# Designing a nanobody against a SpoIIAA-like protein

The nanobody in this study covered a helical surface on the SpoIIAA-like protein of Flexibacter flexilis DSM 6793, where exposed hydrophobic side chains lay beside polar ones. All structures and binding effects were computed rather than measured.

Target sequence: MSQFKVSYDQEHFFIRAETVGFLSHEMYAEGWAQVVQLFEKHPACHRLLIVVIDGKIIPTENQHVFVDDFLPKIQTVMHGRTLKYARVIHGDLFNKISTQNLYKQIQDRLPNVTLKDFDAEENAIEWLDQL

Starting nanobody: QVKLEESGGGSVQTGGSLRLTCAASGRTFSIQVMGWFRQAPGKEREFVSGIIWFDDRTGYADSVKGRFTISRDNAKNTVDLQMNSLKPEDTAIYYCAALELTKRRGGKDYDLYWGQGTQVTVSS

In silico complex, binder last:
Amino acid sequence: MSQFKVSYDQEHFFIRAETVGFLSHEMYAEGWAQVVQLFEKHPACHRLLIVVIDGKIIPTENQHVFVDDFLPKIQTVMHGRTLKYARVIHGDLFNKISTQNLYKQIQDRLPNVTLKDFDAEENAIEWLDQL
Amino acid sequence: QVKLEESGGGSVQTGGSLRLTCAASGRTFSIQVMGWFRQAPGKEREFVSGIIWFDDRTGYADSVKGRFTISRDNAKNTVDLQMNSLKPEDTAIYYCAALELTKRRGGKDYDLYWGQGTQVTVSS
Repeated sequence: MSQFKVSYDQEHFFIRAETVGFLSHEMYAEGWAQVVQLFEKHPACHRLLIVVIDGKIIPTENQHVFVDDFLPKIQTVMHGRTLKYARVIHGDLFNKISTQNLYKQIQDRLPNVTLKDFDAEENAIEWLDQL
Repeated sequence: QVKLEESGGGSVQTGGSLRLTCAASGRTFSIQVMGWFRQAPGKEREFVSGIIWFDDRTGYADSVKGRFTISRDNAKNTVDLQMNSLKPEDTAIYYCAALELTKRRGGKDYDLYWGQGTQVTVSS
């Protein structure tokens, strides 16, 4: 089952995006648009948690949409805000190695971002809770 | 530290084949994944293929599935990329990459190493 779920966690004050399996181009674009909308709605939010379940290698088309469409929008919405960007990948080595150039693109576009990968969501939330 | 050296690049015509080899040396016991990336002129570097160092699991970018085959030789610390049915769109510098497991206090961490690259040119 494929899905891209986005929500705001009021207990820990972060935006959570969960992806499961293969994502169509349309699901991918809609999901990231929701992330942008939540950052607009919560201008004090400095924290993003991405949970990747059965992530596999992201199709080239989706990678281009992320870099060319969504990174500029995220950059605009953040207005130089600091951002903690946590990703939970459950030891998916193919997803991890295949997305290394996306991490470089994020850092290039969002100079105030701190990125970290985790094997477990509990550890990511603990890290996000630190100032 | 891990060092990566690519070989096997060159020029071929459309429909041709090339075999790339990446040799790993140094602190190779911590390598978890090896793979290939490529960068065409004016484009960002993109993932091509990867292999889990200690089992048979492989992964491929959509654009190369069915044409490229990755394999490993753990005794030689090498990874090969057999590239068949080459197209002009495959023209790029091909980079070997390795993901090494490192530990930091309180968690797992990974370091990414790159080779210097080898040119593949596919003419019409």

Residues are numbered sequentially along each chain, without an antibody scheme. Target L93, F94 and I97 formed the hydrophobic patch, which the nanobody met with its complementarity-determining regions (CDRs): V33 in CDR1, I52 and R57 in CDR2, and L99 and Y110 in CDR3. In the nanobody's framework, F37 lay against target I97 and F47 against target I57 and S98, while E44 and the backbone of R45 formed hydrogen bonds to target Q105 and N101, respectively.

Each trial changed the working design, meaning the best nanobody so far.

## Trial 1: T58G+D109E

T58 in CDR2 grazed target F94, and D109 in CDR3 had no steady partner on the target. Variant T58G+D109E behaved in the predictions as a greatly improved binder and became the working design.

G58 still grazed target F94, and E109 lightly touched target K116. Elsewhere, framework D62 gained hydrogen bonds to target T60, including its backbone. A small, flexible glycine may have let the neighboring framework settle against the target, although neither change was tested alone.

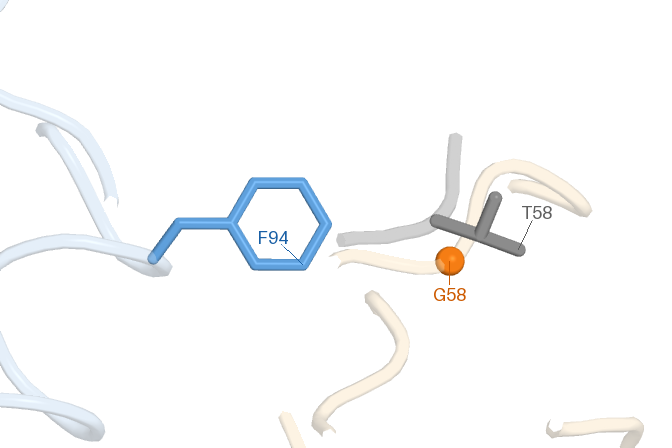
T58G beside target F94, with the old side chain in gray, the new residue in orange and the target in blue. In every panel, a dashed line is a polar contact in that particular model; the discussion ignores those that don't recur across predictions.

## Trial 2: Q32F+I52W+L99S

Q32 rested on target L93, I52 on target L93 and F94, and L99 on target K96 and I97. The variant was predicted to bind far worse and was dropped. No reliable binding position emerged. Tryptophan may have crowded the patch while serine removed hydrophobic cover.

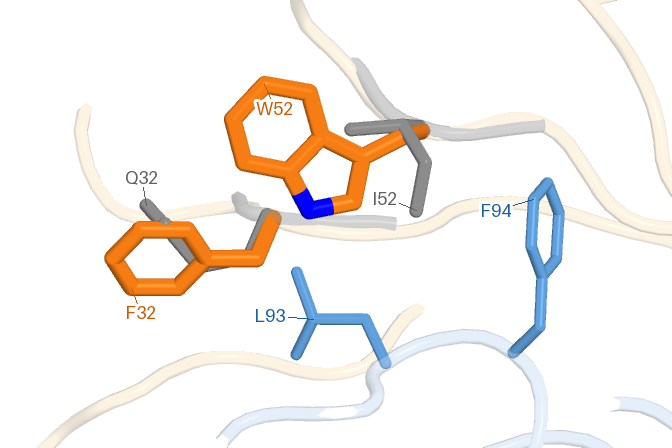
I52W and Q32F overlaid on the earlier complex, with target L93 and F94.

## Trial 3: G58A+G59S

Both glycines brushed target F94, and G59 also brushed target I57. With G58A+G59S, modelled binding got much worse. The nanobody sat differently, with S59 against target L93 and A58 making no lasting contact. The earlier arrangement probably left little room for side chains along this stretch.

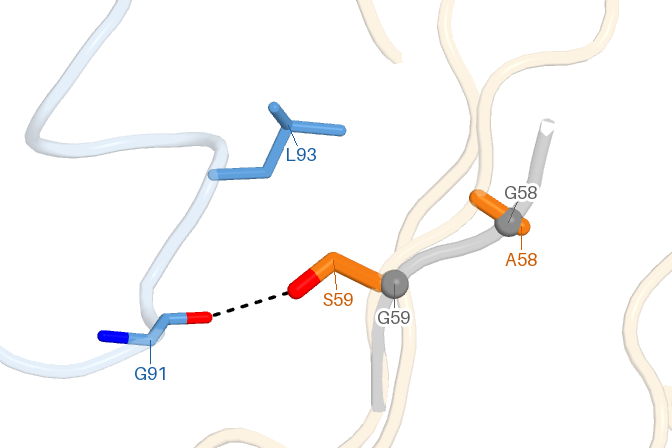
G59S and G58A near target G91 and L93, with the earlier nanobody superposed on the new complex.

## Trial 4: G50N+L99K

G50 in CDR2 lay at the edge of target F94, while L99 covered target K96 and I97. Relative to the working design, predicted affinity was sharply lowered. The variant could not be placed with confidence. Lysine may have been repelled by target K96, and asparagine may not have fitted at position 50.

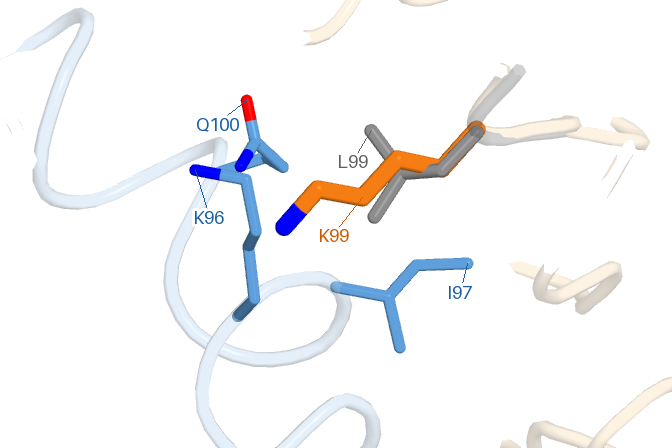
L99K overlaid on the earlier complex, with target K96, I97 and Q100.

## Trial 5: I52N+R57P

I52 pressed against target L93 and F94, whereas R57 now only grazed F94. Computed affinity after these changes was greatly reduced.

The nanobody shifted. N52 kept only a light touch on target F94, P57 had no steady contact, and the backbone of nanobody R45 lost its hydrogen bond to target N101. Polar asparagine probably suited the hydrophobic patch poorly, and proline may have distorted CDR2.

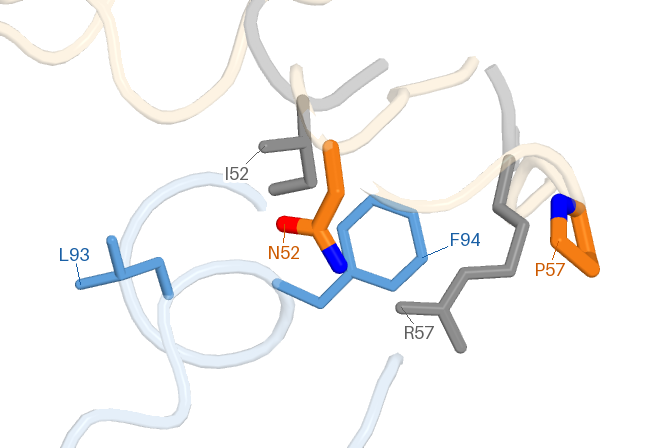
I52N and R57P with target L93 and F94.

## Trial 6: V33I+D56N

V33 sat against target L93 and I97, and D56 made no consistent target contact. Predicted affinity for the variant went up, and both changes entered the working design.

I33 retained valine's partners and also reached target F94, while N56 remained without a partner. Isoleucine's extra carbon plausibly filled a gap, though removing the charge at position 56 may also have contributed.

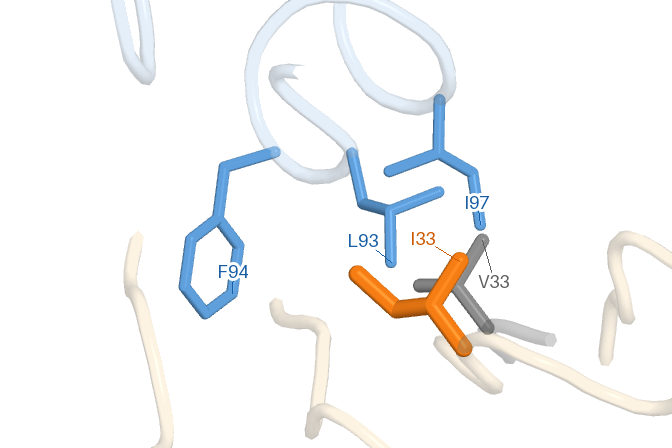
V33I with target L93, F94 and I97.

## Trial 7: I33V+K108P

I33 spanned target L93, F94 and I97, and K108 in CDR3 leaned on target D119. The variant behaved as a severely compromised binder in the calculations, which found no dependable complex. Because valine had supported an interface in earlier designs, proline was the stronger suspect, perhaps by restricting the CDR3 backbone.

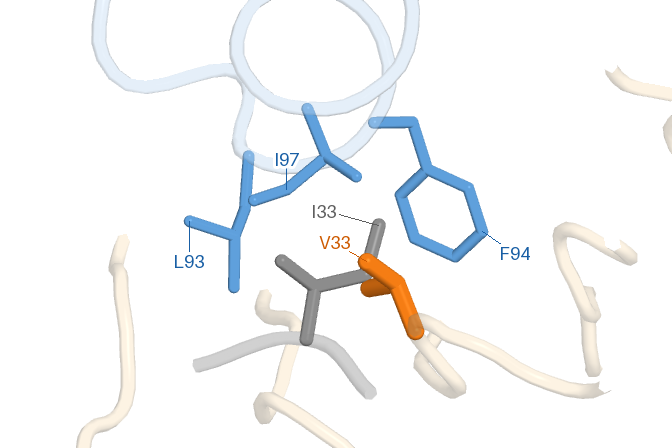
I33V with target L93, F94 and I97.

## Trial 8: I33L+R57Q+G59T

I33 covered the hydrophobic patch, R57 skimmed target F94, and G59 skimmed target I57 and F94. This variant was dropped, with much weaker binding predicted and its position uncertain. Leucine branches differently from isoleucine and may have fitted less well, or threonine may have crowded position 59.

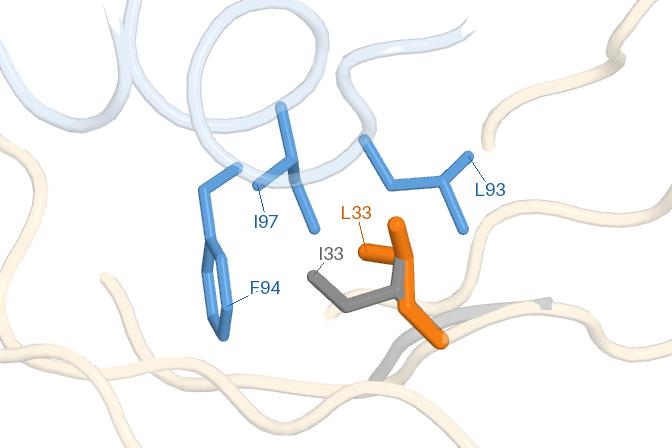
I33L overlaid on the earlier complex, with target L93, F94 and I97.

## Trial 9: Q32F+L99I+K108F

Q32 contacted target L93, L99 met target K96 and I97, and K108 met target D119. With all three replaced, predicted binding got far worse. No trustworthy contacts were available to explain the loss, but adding aromatic rings around a hydrophobic patch was evidently no guarantee of a better fit.

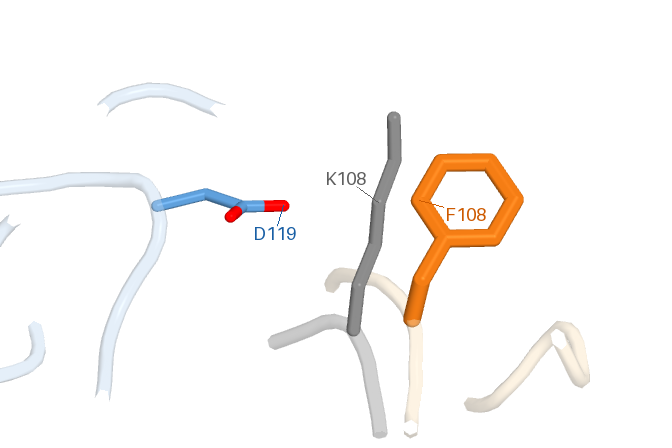
K108F overlaid on the earlier complex, with target D119.

## Trial 10: I33R+L99V+Y110R

I33 and L99 together covered target L93, F94, K96 and I97, while Y110 lay on target L93 and K96. Compared with the working design, expected affinity was greatly lowered, and no convincing complex formed. The arginines would have brought positive charge to a nonpolar surface beside target K96, a likely penalty.

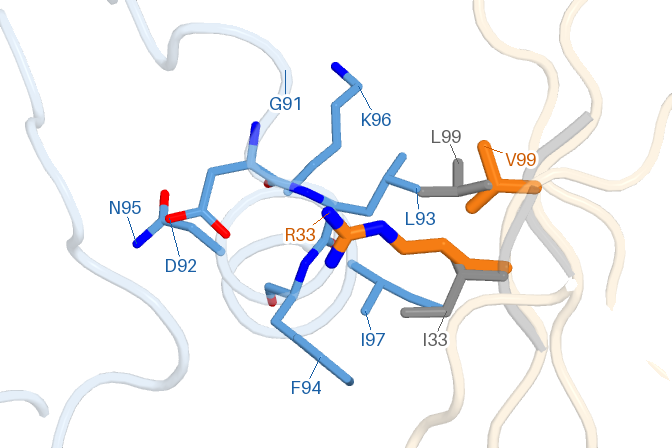
I33R and L99V overlaid on the earlier complex, with target residues G91 through I97.

## Trial 11: L99K+L112I

In CDR3, L99 rested on target K96 and I97, and L112 on target Q100. Modelled affinity after L99K+L112I was much reduced, and the binding position was unresolved. The result echoed trial 4, suggesting that lysine suited position 99 poorly, although it had a companion change both times.

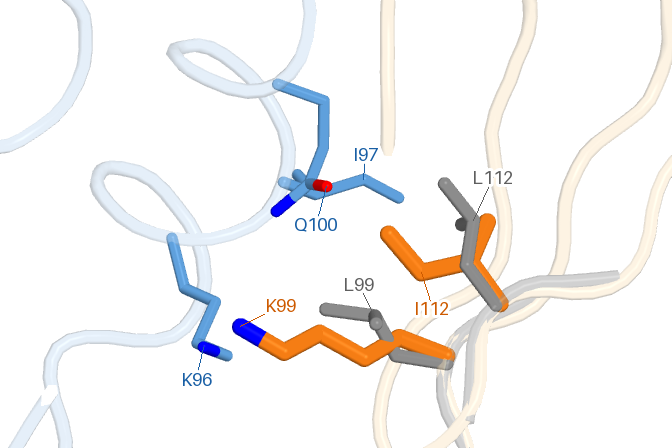
L99K and L112I overlaid on the earlier complex, with target K96, I97 and Q100.

## Trial 12: I33V+G59E

I33 touched target L93, F94 and I97, and G59 just reached target I57 and F94. Predicted affinity went down steeply.

The nanobody adopted another orientation, in which V33 lacked contact with target I97, and E59 lay against target L93 and formed a salt bridge with target K96. That attractive pairing apparently could not make up for the rearranged interface.

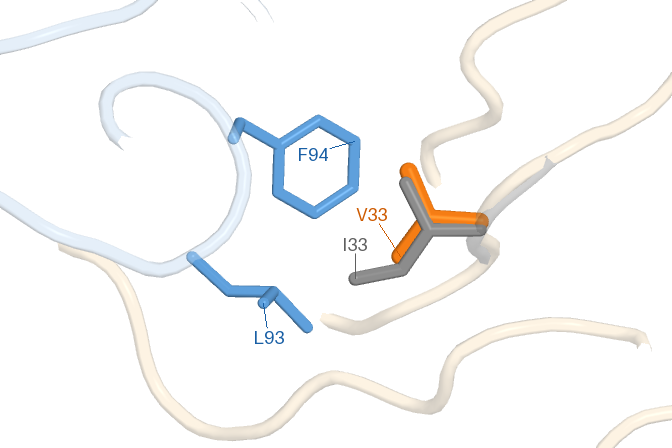
I33V near target L93 and F94, with the earlier nanobody superposed on the new complex.

## Trial 13: G50K+G58L+G107L

G50 and G58 bordered target F94, while G107 in CDR3 had no stable target contact. The variant was modelled as a far poorer binder, with no well-defined placement. Long side chains at positions 50 and 58 may have obstructed the approach of target F94.

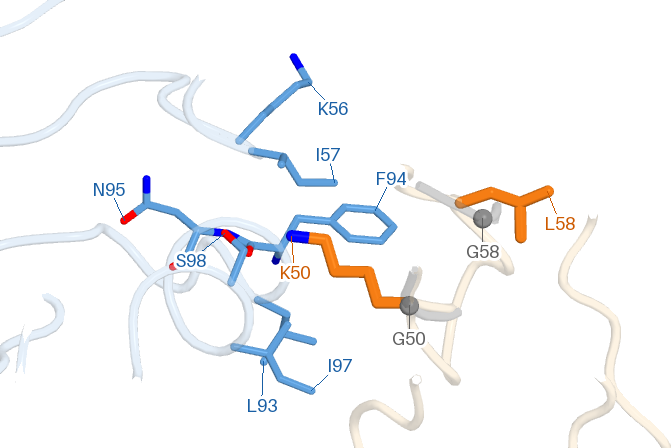
G50K and G58L overlaid on the earlier complex, with target residues including I57, F94, I97 and S98.

## Trial 14: G35N+G50E

G35 in CDR1 lightly touched target I97, as G50 did target F94. The variant was predicted to bind much worse and was discarded. Its contacts could not be established, but both changes would probably have forced polar groups into tight, nonpolar space.

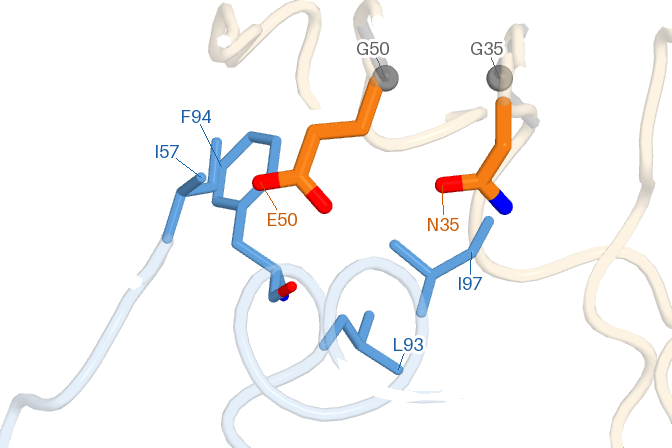
G50E and G35N overlaid on the earlier complex, with target I57, L93, F94 and I97.

## Trial 15: M34I+F54R+T102V

M34 in CDR1 grazed target I97, and neither F54 in CDR2 nor T102 in CDR3 held a target contact. With these changes, predicted binding got better, and all three were carried forward.

I34 still grazed target I97, and R54 and V102 gained no partners, so the contacts did not explain the improvement. Nanobody K108 even lost its contact with target D119, suggesting that this pairing was dispensable.

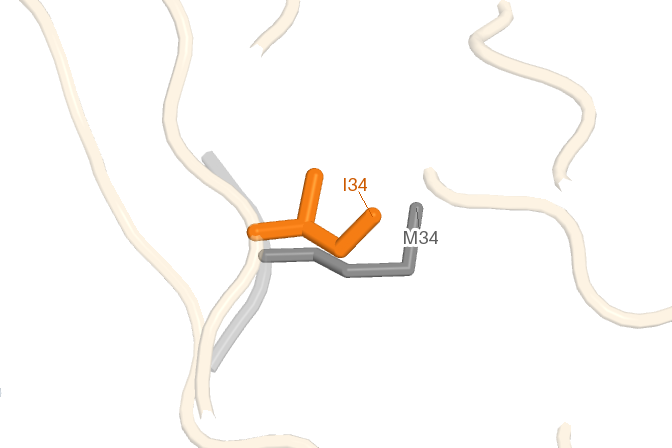
M34I, with no target residue near enough to be drawn.

## Trial 16: Q32H+I51P+L99P

Q32 lay on target L93, I51 brushed target F94, and L99 covered target K96 and I97. Against the new working design, computed affinity was sharply lowered, and no reliable complex was found. Proline lacks a backbone hydrogen-bond donor and may have disrupted the strands leading into CDR2 and CDR3.

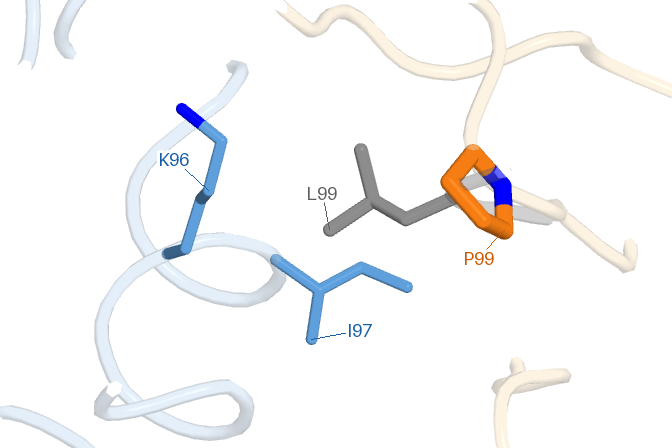
L99P overlaid on the earlier complex, with target K96 and I97.

## Trial 17: I33W+G50M

I33 fitted against target L93, F94 and I97, with G50 just touching F94. Predicted affinity after I33W+G50M was greatly reduced, and the nanobody's placement was doubtful. Both replacements were hydrophobic, so excess bulk was a likelier cause than mismatched polarity.

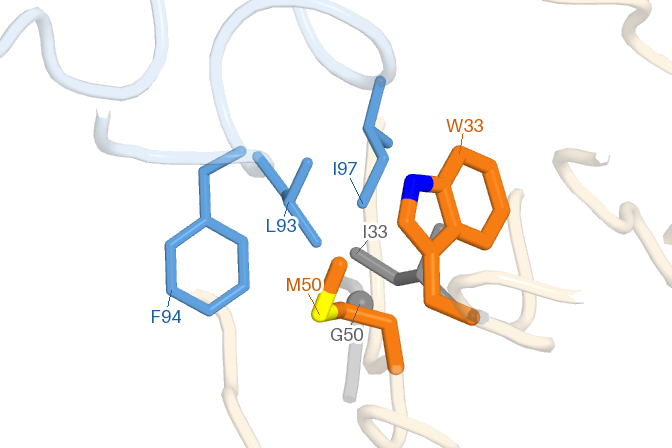
I33W and G50M with target L93, F94 and I97.

## Trial 18: G50D+G58D

Both glycines made glancing contact with target F94. Predicted affinity for the double aspartate variant fell a long way, and no secure binding position emerged. Burying carboxylates beside an aromatic ring would probably have cost both space and favorable interactions with water.

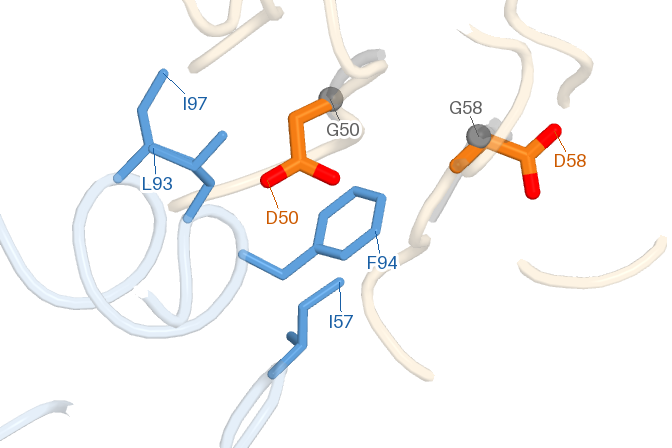
G50D and G58D overlaid on the earlier complex, with target I57, L93, F94 and I97.

## The design carrying V33I+M34I+F54R+D56N+T58G+T102V+D109E

The best design overall came from trial 15 and included the changes from trials 1 and 6. It was predicted to bind far better than the starting nanobody, through a confidently modelled interface.

Final nanobody: QVKLEESGGGSVQTGGSLRLTCAASGRTFSIQIIGWFRQAPGKEREFVSGIIWRDNRGGYADSVKGRFTISRDNAKNTVDLQMNSLKPEDTAIYYCAALELVKRRGGKEYDLYWGQGTQVTVSS

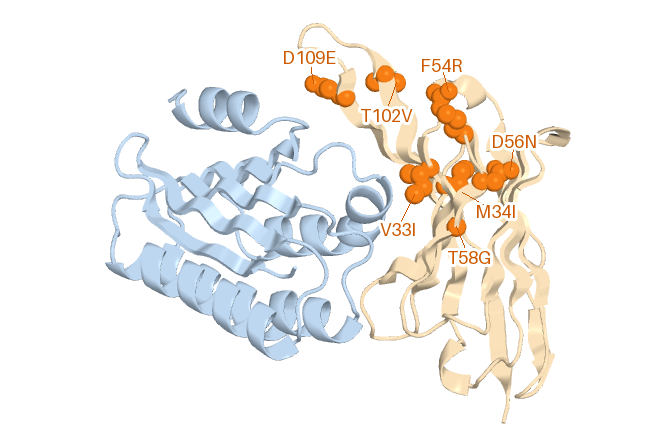
The whole final complex, with the target in pale blue, the nanobody in pale orange and side chains that differ from the start as orange spheres.

## What this target wants from a binder

The predictions favored medium-sized hydrophobic side chains over target L93, F94 and I97, supplied by nanobody I33, I52 and L99 and flanked by Q32 and the aromatic F37, F47 and Y110. Around this center, nanobody L112 and E44 met target Q100 and Q105, respectively, while the R45 backbone and D62 formed hydrogen bonds to target N101 and T60. The framework positions were never varied, so their roles rested on modelled contacts alone.

The predictions also favored glycine at nanobody positions 35, 50, 58 and 59, probably because it let the target approach closely. They disfavored variants that replaced these glycines, put charge or large rings in place of the central aliphatic residues, or introduced proline into the CDRs. Since every trial combined changes, these preferences were inferences, but together they pointed to a snug hydrophobic center with room left around target F94.